# Side-chain swaps in an antibody Fv against an Advenella SCP2 domain-containing protein

Target, an SCP2 domain-containing protein from Advenella (possibly one domain of it): MLSDEDIIAVWPARLADREHLVWKGRHLKTSFLFALGERRYLVAIREGQMHVRAASTIVMPQWDFALRADEHVWHAFFQPVPPPEYHDLLAMMKCRRLIIEGNIYAFMSHLLFFKALFTLLRSTEK

Starting antibody Fv, heavy and light variable domains: VH: EVQLEESGGGLVTPGGSLRLSCAASGYTFSDYNMSWVRQTPEKRLEWVAFIRSFRGRTSYPDTVKGRFTISRDDAKNTLYLQMSSLQSEDTAMYYCTRTKDGGMDYWGRGTTLTVSS VL: QAVVTQESALTTSPGETVTLTCRSSTGALTLQQAVNWVQEKPDHLFTGLIGATVKRFAGVPVRFSGSLIGGKAALTITGAQTEDEAIYFCALSTNGRYVFGGGTKLTVL

The predicted pose of the binder on its target:
């Protein structure tokens, strides 16, 4: 199961290591809510970099869109080799395991960036 | 196995110039950001240059900005540090490092620069 | 510019747990500030231990762990071994810039 440290500290550091991905996201200026059941994080993307905070630490948090799923759904997605139908953000949305809400323009217009971004938290060991 | 091997150190008089090289092997060099770090005779570590993969953007501390230039040749798996206007305070062991997860996972064995008249 | 402070020296014994700390002059460290740990052994042998405050690099023994404790970054060695006698540096990284601490000499008796 992903820790707060993985989401808040490791995830942004891994994005920063991936200069090609940083380049793909260079024009993004958006924020989204990442929800693992009751655990919620505000993710801001600017100039291909990300900043992550626990939503509980923010007064009146705002976001453009939200990606919501139960914690066990995300746990399956983040396995090094995910099960079928848990391997891809769109596959999980099609099966209604992952819900997207709000202004999805940034997500859809940069879909390959977001797909790659979420794979960065897959680890062979934790 | 990741290996980083520095070369090009030596004795230089104040005001002189020198280029350090770092040969990298055991990984896809072009995928990684790289740094030069030096250890002074007082055993302090000082970061001196950073270069990103892909578009090669660079960063320097004020102490060396304008005098040092980091560069990379991805075809040769080689990192460089061109140093000019050298001062006695630049005397140190210079290390080539690889960036991972915001840190420096692999280091070379270092090459010594001595600036003395 | 931040000044990064570490204990100058610590002594432990084989099998004991020891914690090294790293703090910034600019305030309490949070998970948004990446802290890195590096080990120097004799003859200028440097090895990265921890990136992103908590992430152990491949090949680093599991007895090494990184964390935040009370606004400081911490390197904990659980079950210290004689070969862990070394100098340990922490560094803060921001946008490809690094500031190192002065290093902690760990003696294992």
């Amino acid at each position: 199961m992903l820790s707060d440290e993985d989401i808040i500290a490791v995830w942004p550091a891994r994005l920063a290591d991936r200069e090609h991905l940083v380049w793909k996201g260079r024009h993004l200026k958006t924020s989204f809510l990442f929800a693992l059941g009751e655990r919620r994080y505000l993710v801001a993307i600017r100039e291909g970099q990300m900043h992550v905070r626990a939503a509980s630490t923010i007064v009146m948090p705002q976001w453009d869109f939200a990606l919501r799923a139960d914690e066990h759904v995300w746990h399956a997605f983040f396995q090094p080799v995910p099960p079928p139908e848990y391997h891809d953000l769109l596959a999980m949305m099609k099966c209604r395991r992952l819900i997207i809400e709000g202004n999805i323009y940034a997500f859809m217009s940069h879909l390959l960036f977001f797909k790659a971004l979420f794979t960065l938290l897959r680890s062979t060991e934790k | 196995e990741v290996q980083l091997e520095e070369s090009g150190g030596g004795l230089v008089t104040p005001g002189g110039s020198l280029r350090l090289s770092c040969a990298a092997s055991g990984y896809t060099f072009s995928d990684y950001n790289m740094s030069w770090v030096r250890q002074t005779p007082e055993k302090r570590l000082e970061w001196v240059a950073f270069i990103r993969s892909f578009r090669g953007r660079t960063s320097y501390p004020d102490t060396v900005k304008g005098r040092f230039t980091i560069s990379r040749d991805d075809a040769k798996n080689t990192l460089y540090l061109q140093m000019s206007s050298l001062q006695s305070e630049d005397t140190a062991m210079y290390y080539c490092t690889r960036t991972k997860d915001g840190g420096m996972d692999y280091w070379g064995r270092g090459t010594t620069l001595t600036v003395s008249s | 510019q931040a000044v990064v402070t570490q204990e100058s020296a610590l002594t432990t014994s084989p099998g004991e747990t020891v914690t090294l700390t790293c703090r910034s002059s600019t305030g309490a460290l949070t998970l948004q500030q990446a802290v890195n740990w590096v080990q120097e052994k004799p003859d200028h042998l440097f090895t990265g231990l921890i990136g992103a405050t908590v992430k152990r690099f491949a090949g680093v023994p599991v007895r090494f762990s990184g964390s935040l404790i009370g606004g400081k970054a911490a390197l904990t060695i659980t079950g210290a071994q004689t070969e862990d006698e070394a100098i340990y540096f922490c560094a803060l990284s921001t946008n490809g810039r690094y500031v190192f601490g002065g290093g902690t000499k760990l003696t294992v008796l």

The site lay mainly along the target's helical stretch from Asp4 to Trp23, with a neighbouring strand and the C-terminal tail at its edges. At the outset, heavy-chain Arg52 formed a salt bridge with target Glu19, and heavy-chain Phe54 and Arg55 rested against target Trp23. Heavy-chain Asp101 met the middle of the stretch, while light-chain Leu31, Ala52 and Val54 covered its N-terminal part.

All structures and binding effects here came from computation, not experiment. Residues are numbered sequentially along each chain, without an antibody numbering scheme. Each candidate was built on the best design so far, the parent, and compared with it.

## Light-chain Ala52→Ser

Light-chain Ala52→Ser was predicted to be highly detrimental to binding. The alanine, in CDR-L2, had sat against target Val10, whereas the serine candidate could not be placed reliably on the target. A hydroxyl may be a poor substitute for that small nonpolar contact, but no dependable structure showed why.

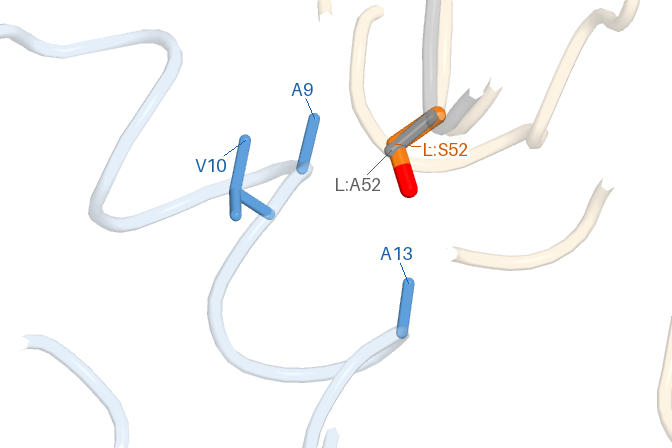
Light-chain Ala52→Ser near target Ala9, Val10 and Ala13, with the old side chain gray, the new one orange and the target's residues blue. These views use one predicted model apiece and draw its polar contacts as dashes; the discussion ignores those that don't recur across predictions.

## Light-chain Leu31→Val

Light-chain Leu31→Val was expected to weaken the complex. From CDR-L1, the leucine had lain across target Glu5, Ile8 and Ala9. The valine met Ala9 and Pro12 instead, in a different binding pose. Although equally nonpolar in character, it was probably too short to fill the same patch.

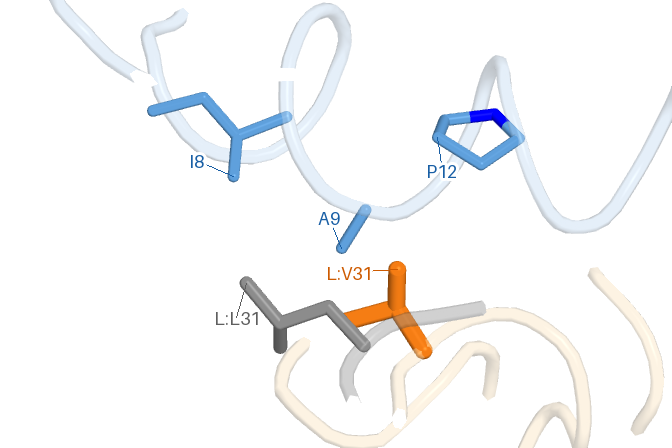
Light-chain Leu31→Val with target Ile8, Ala9 and Pro12, the old binder laid onto the new pose.

## Heavy-chain Ser53→Tyr and Arg55→Gln

After heavy-chain Ser53→Tyr and Arg55→Gln, the Fv was predicted to bind more loosely. In CDR-H2, the serine had only grazed target Glu19. The tyrosine lay against target Arg18 and Glu19 and hydrogen-bonded to His20 and the nearby backbone. The glutamine, however, gave up most of the arginine's contact with target Trp23. That loss may have outweighed the gains, though the swaps were not separated.

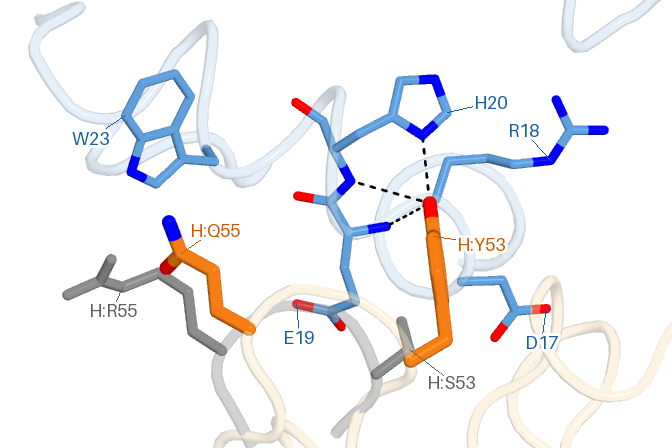
Heavy-chain Ser53→Tyr and Arg55→Gln with target Asp17, Arg18, Glu19, His20 and Trp23.

## Heavy-chain Thr99→Ile and Asp101→Tyr

Heavy-chain Thr99→Ile and Asp101→Tyr, both in CDR-H3, were together predicted to benefit binding. Position 99 only brushed target Asp17, before and after. The aspartate had formed a salt bridge with target Arg14, but also stood near the like charge of Asp17. The tyrosine kept a backbone hydrogen bond to Asp17 and laid its ring against target Ala13 and Arg14.

Elsewhere, heavy-chain Asn33 gained a hydrogen bond and packing with target Glu19, while light-chain Ala52 eased away from target Val10. Trading repulsion for packing is a plausible explanation, but the credit belongs to the pair. This candidate became the parent.

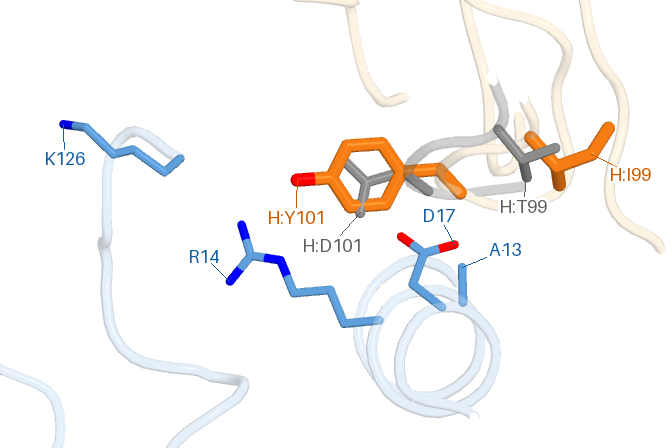
Heavy-chain Asp101→Tyr and Thr99→Ile with target Ala13, Arg14, Asp17 and Lys126.

## Heavy-chain Asn33→Tyr and light-chain Ala52→Leu

Heavy-chain Asn33→Tyr with light-chain Ala52→Leu was expected to weaken the complex greatly, and no trustworthy pose emerged. The CDR-H1 asparagine had been hydrogen-bonded to target Glu19, and the alanine had lightly touched target Ala9, Val10 and Ala13. Both replacements were bulkier, so either could have crowded the interface.

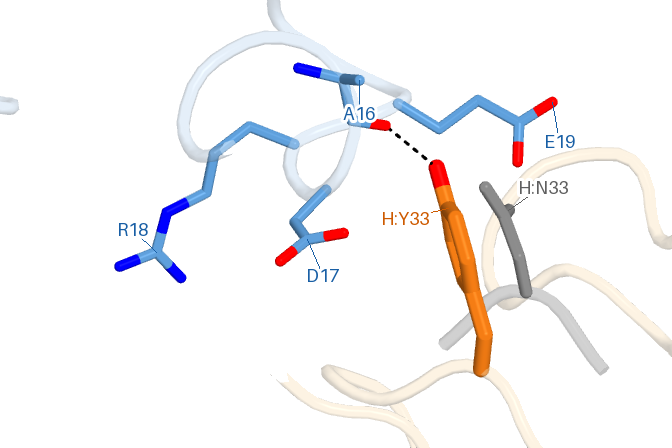
Heavy-chain Asn33→Tyr near target Ala16, Asp17, Arg18 and Glu19.

## Heavy-chain Arg52→Leu and light-chain Asn95→Phe

With heavy-chain Arg52→Leu and light-chain Asn95→Phe, the model indicated looser binding. The leucine still touched target Glu19 but could not replace the salt bridge, and heavy-chain Asn33 lost its hold on that glutamate too. In CDR-L3, the phenylalanine turned a glancing contact with target Gln49 into real packing. This apparently did not compensate for leaving the carboxylate without its polar partners.

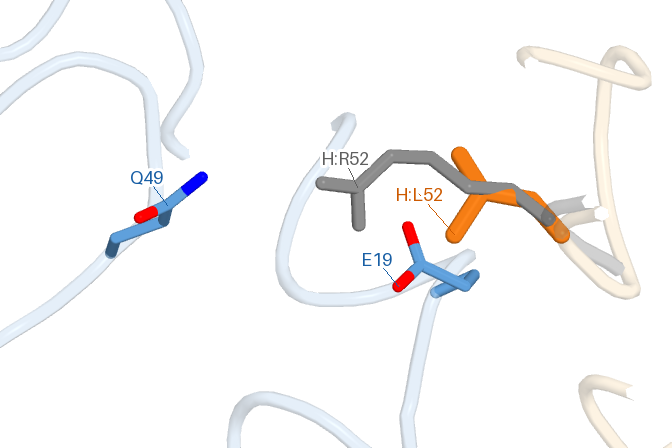
Heavy-chain Arg52→Leu, with target Glu19 and Gln49 drawn.

## Heavy-chain Lys100→Arg

Heavy-chain Lys100→Arg was predicted to be beneficial. The lysine had scarcely reached target Asp17, whereas the arginine formed a salt bridge with it and hydrogen-bonded to the backbone of target Lys126. Heavy-chain Tyr101 also gained contact with target Val10 and a hydrogen bond to Arg14. Since the charge was unchanged, the guanidinium's reach and extra hydrogen-bond donors probably mattered. The swap was carried forward.

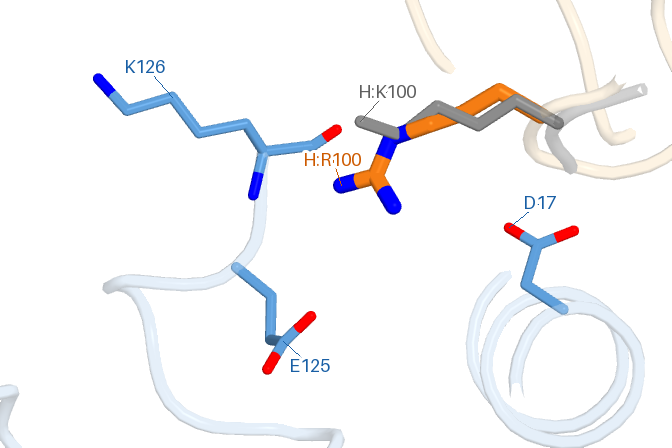
Heavy-chain Lys100→Arg with target Asp17, Glu125 and Lys126.

## Light-chain Val54→Tyr

Light-chain Val54→Tyr was expected to weaken the complex. The tyrosine kept the valine's contact with target Glu5 and added Ala9. However, light-chain Leu31 lost those same residues, and heavy-chain Arg100 lost its salt bridge to target Asp17. The ring seems to have made room for itself at the expense of existing contacts.

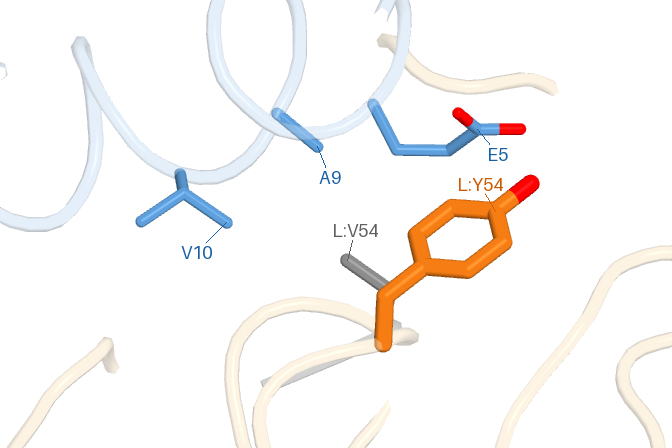
Light-chain Val54→Tyr with target Glu5, Ala9 and Val10.

## Light-chain Ala52→Asp

After light-chain Ala52→Asp, the Fv was predicted to bind far more loosely, with no reliable placement on the target. The alanine had faced target Ala9, Val10 and Ala13, none of which has a side chain able to pair with a carboxylate. Light as its contacts were, this position appeared to tolerate little change.

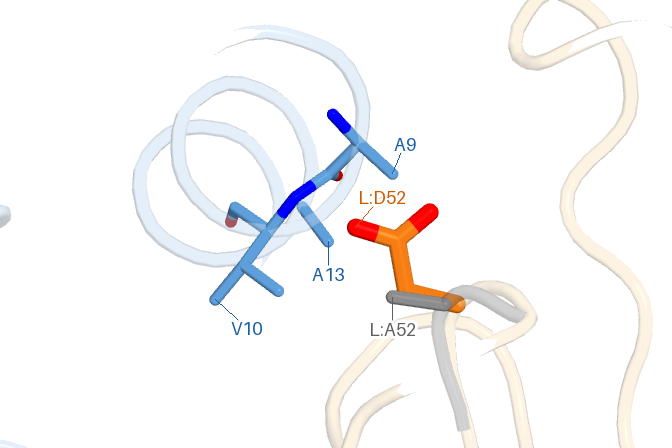
Light-chain Ala52→Asp near target Ala9, Val10 and Ala13, the variant laid onto the earlier design's pose.

## Heavy-chain Ser53→Val and light-chain Lys55→Tyr

Heavy-chain Ser53→Val with light-chain Lys55→Tyr was predicted to be roughly neutral. The valine made fuller contact with target Glu19 than the serine had. The tyrosine removed a positive charge near target Arg14, leaned on Val10 and hydrogen-bonded to Glu125. Heavy-chain Arg57 gained a salt bridge to target Glu19, but heavy-chain Asn33 let go of it, and heavy-chain Arg100 lost its bridge to target Asp17. Gains and losses apparently cancelled, and the parent stayed.

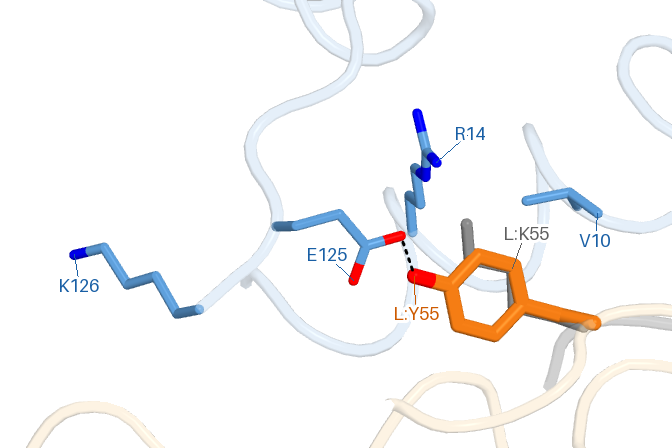
Light-chain Lys55→Tyr with target Val10, Arg14, Glu125 and Lys126.

## Light-chain Leu31→Phe

Light-chain Leu31→Phe was expected to weaken the complex. The phenylalanine touched target Glu5, Ile8 and Ala9 just as the leucine had, so the contacts did not explain the result. A flat ring may simply fit this surface less well than a branched chain.

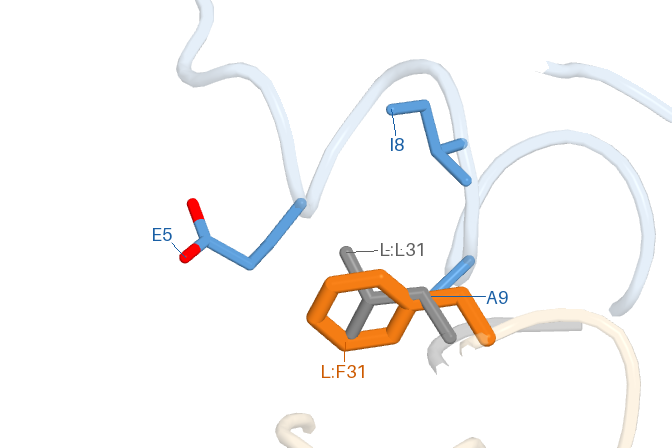
Light-chain Leu31→Phe with target Glu5, Ile8 and Ala9.

## Light-chain Val54→Trp

After light-chain Val54→Trp, predicted binding was much looser. The valine had rested on target Glu5, but the tryptophan candidate gave no credible pose. Taken with the tyrosine result, this suggested that there was little room for an aromatic ring here.

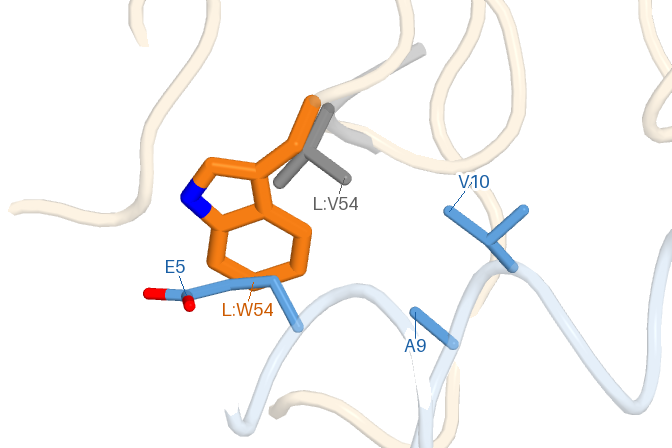
Light-chain Val54→Trp near target Glu5, Ala9 and Val10.

## Heavy-chain Gly102→Phe

Heavy-chain Gly102→Phe was predicted to benefit binding. The glycine had made only a passing contact with target Asp17. The phenylalanine extended from CDR-H3 onto target Pro12, Ala13 and Ala16. These small nonpolar residues offer a natural seat for a ring, and covering them probably accounted for the gain. This candidate became the parent.

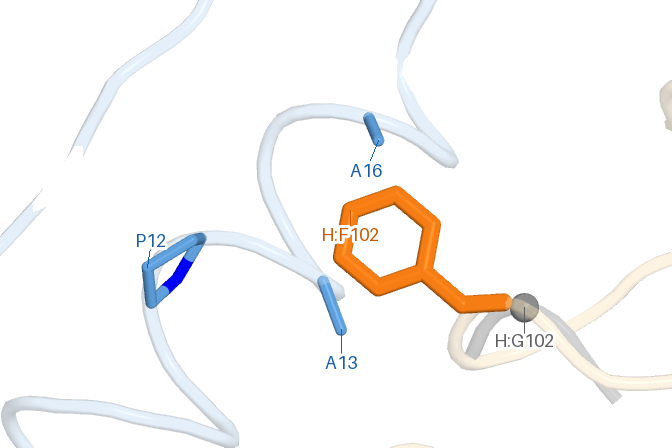
Heavy-chain Gly102→Phe with target Pro12, Ala13 and Ala16.

## Heavy-chain Phe54→Tyr and light-chain Ala52→Gly

Heavy-chain Phe54→Tyr with light-chain Ala52→Gly was expected to weaken the complex severely, and its pose was unresolved. The phenylalanine had nestled against target Glu19, His20 and Trp23, and the alanine had skimmed target Ala9, Val10 and Ala13. Either the added hydroxyl or the missing methyl could have been responsible, although the earlier alanine swaps cast suspicion on the glycine.

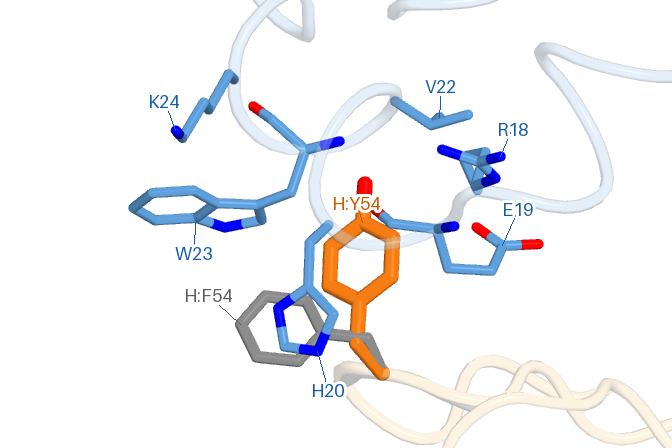
Heavy-chain Phe54→Tyr near target Arg18, Glu19, His20, Val22, Trp23 and Lys24, the variant laid onto the earlier design's pose.

## Light-chain Leu31→Asn

After light-chain Leu31→Asn, the Fv was predicted to bind far more loosely. The asparagine retained target Ile8 but lost Glu5 and Ala9. It is close to leucine in size but polar, and it fared worse against its parent than valine or phenylalanine had against theirs. Both nonpolar character and shape therefore seemed to matter.

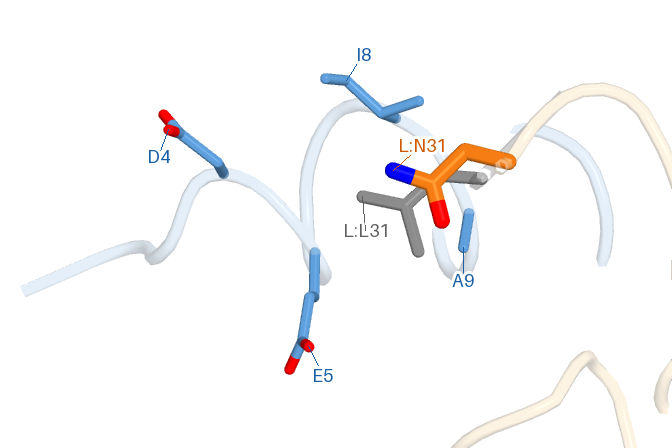
Light-chain Leu31→Asn with target Asp4, Glu5, Ile8 and Ala9.

## Heavy-chain Ile99→Tyr and Tyr101→Asn

Heavy-chain Ile99→Tyr with Tyr101→Asn was predicted to be strongly detrimental. Position 99 went from brushing target Asp17 to having no consistent target contact. The asparagine kept the backbone hydrogen bond to Asp17 and added another, but lost the ring's packing against target Val10, Ala13 and Arg14, along with the hydrogen bond to Arg14. That loss is the likeliest explanation, though the bulkier residue at 99 may also have disturbed the loop.

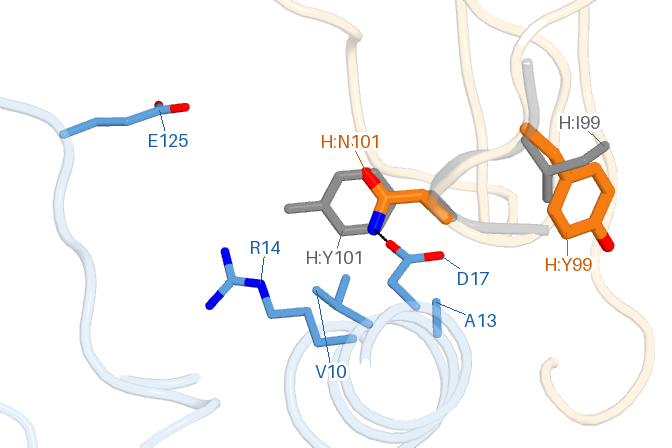
Heavy-chain Tyr101→Asn and Ile99→Tyr with target Val10, Ala13, Arg14, Asp17 and Glu125.

## The resulting design

The best design overall was the Gly102→Phe candidate: VH: EVQLEESGGGLVTPGGSLRLSCAASGYTFSDYNMSWVRQTPEKRLEWVAFIRSFRGRTSYPDTVKGRFTISRDDAKNTLYLQMSSLQSEDTAMYYCTRIRYFGMDYWGRGTTLTVSS VL: QAVVTQESALTTSPGETVTLTCRSSTGALTLQQAVNWVQEKPDHLFTGLIGATVKRFAGVPVRFSGSLIGGKAALTITGAQTEDEAIYFCALSTNGRYVFGGGTKLTVL

It carried heavy-chain Thr99→Ile, Lys100→Arg, Asp101→Tyr and Gly102→Phe, all in CDR-H3. It was predicted to bind far better than the starting Fv, with a confidently modelled interface. In this model heavy-chain Arg100 paired with target Glu125 rather than Asp17, so its exact partner remained uncertain.

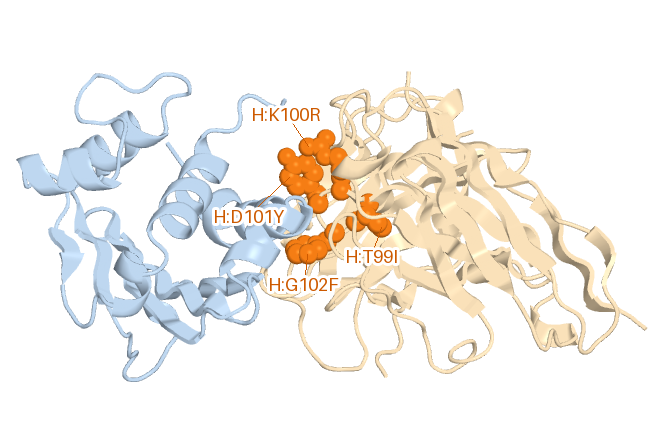
The whole final complex, with the target pale blue, the binder pale orange and the side chains that differ from the start as orange spheres.

## What this target wants from a binder

The predictions favored aromatic cover for the middle of the helical stretch: heavy-chain Tyr101 over target Val10, Ala13 and Arg14, and heavy-chain Phe102 over target Pro12, Ala13 and Ala16. Beside them, arginine was preferred to lysine at heavy-chain 100, within reach of acidic target residues. The best models also kept heavy-chain Arg52 and Asn33 as polar partners for target Glu19, and heavy-chain Phe54 and Arg55 against target Trp23, although these were only ever changed alongside other swaps.

On the light chain, the predictions favored modest nonpolar side chains: leucine at 31 across target Glu5, Ile8 and Ala9, alanine at 52 and valine at 54. They argued against polar residues at light-chain 31 or 52, a shorter side chain at 31, rings at light-chain 31 or 54, and new contacts made at the cost of established ones.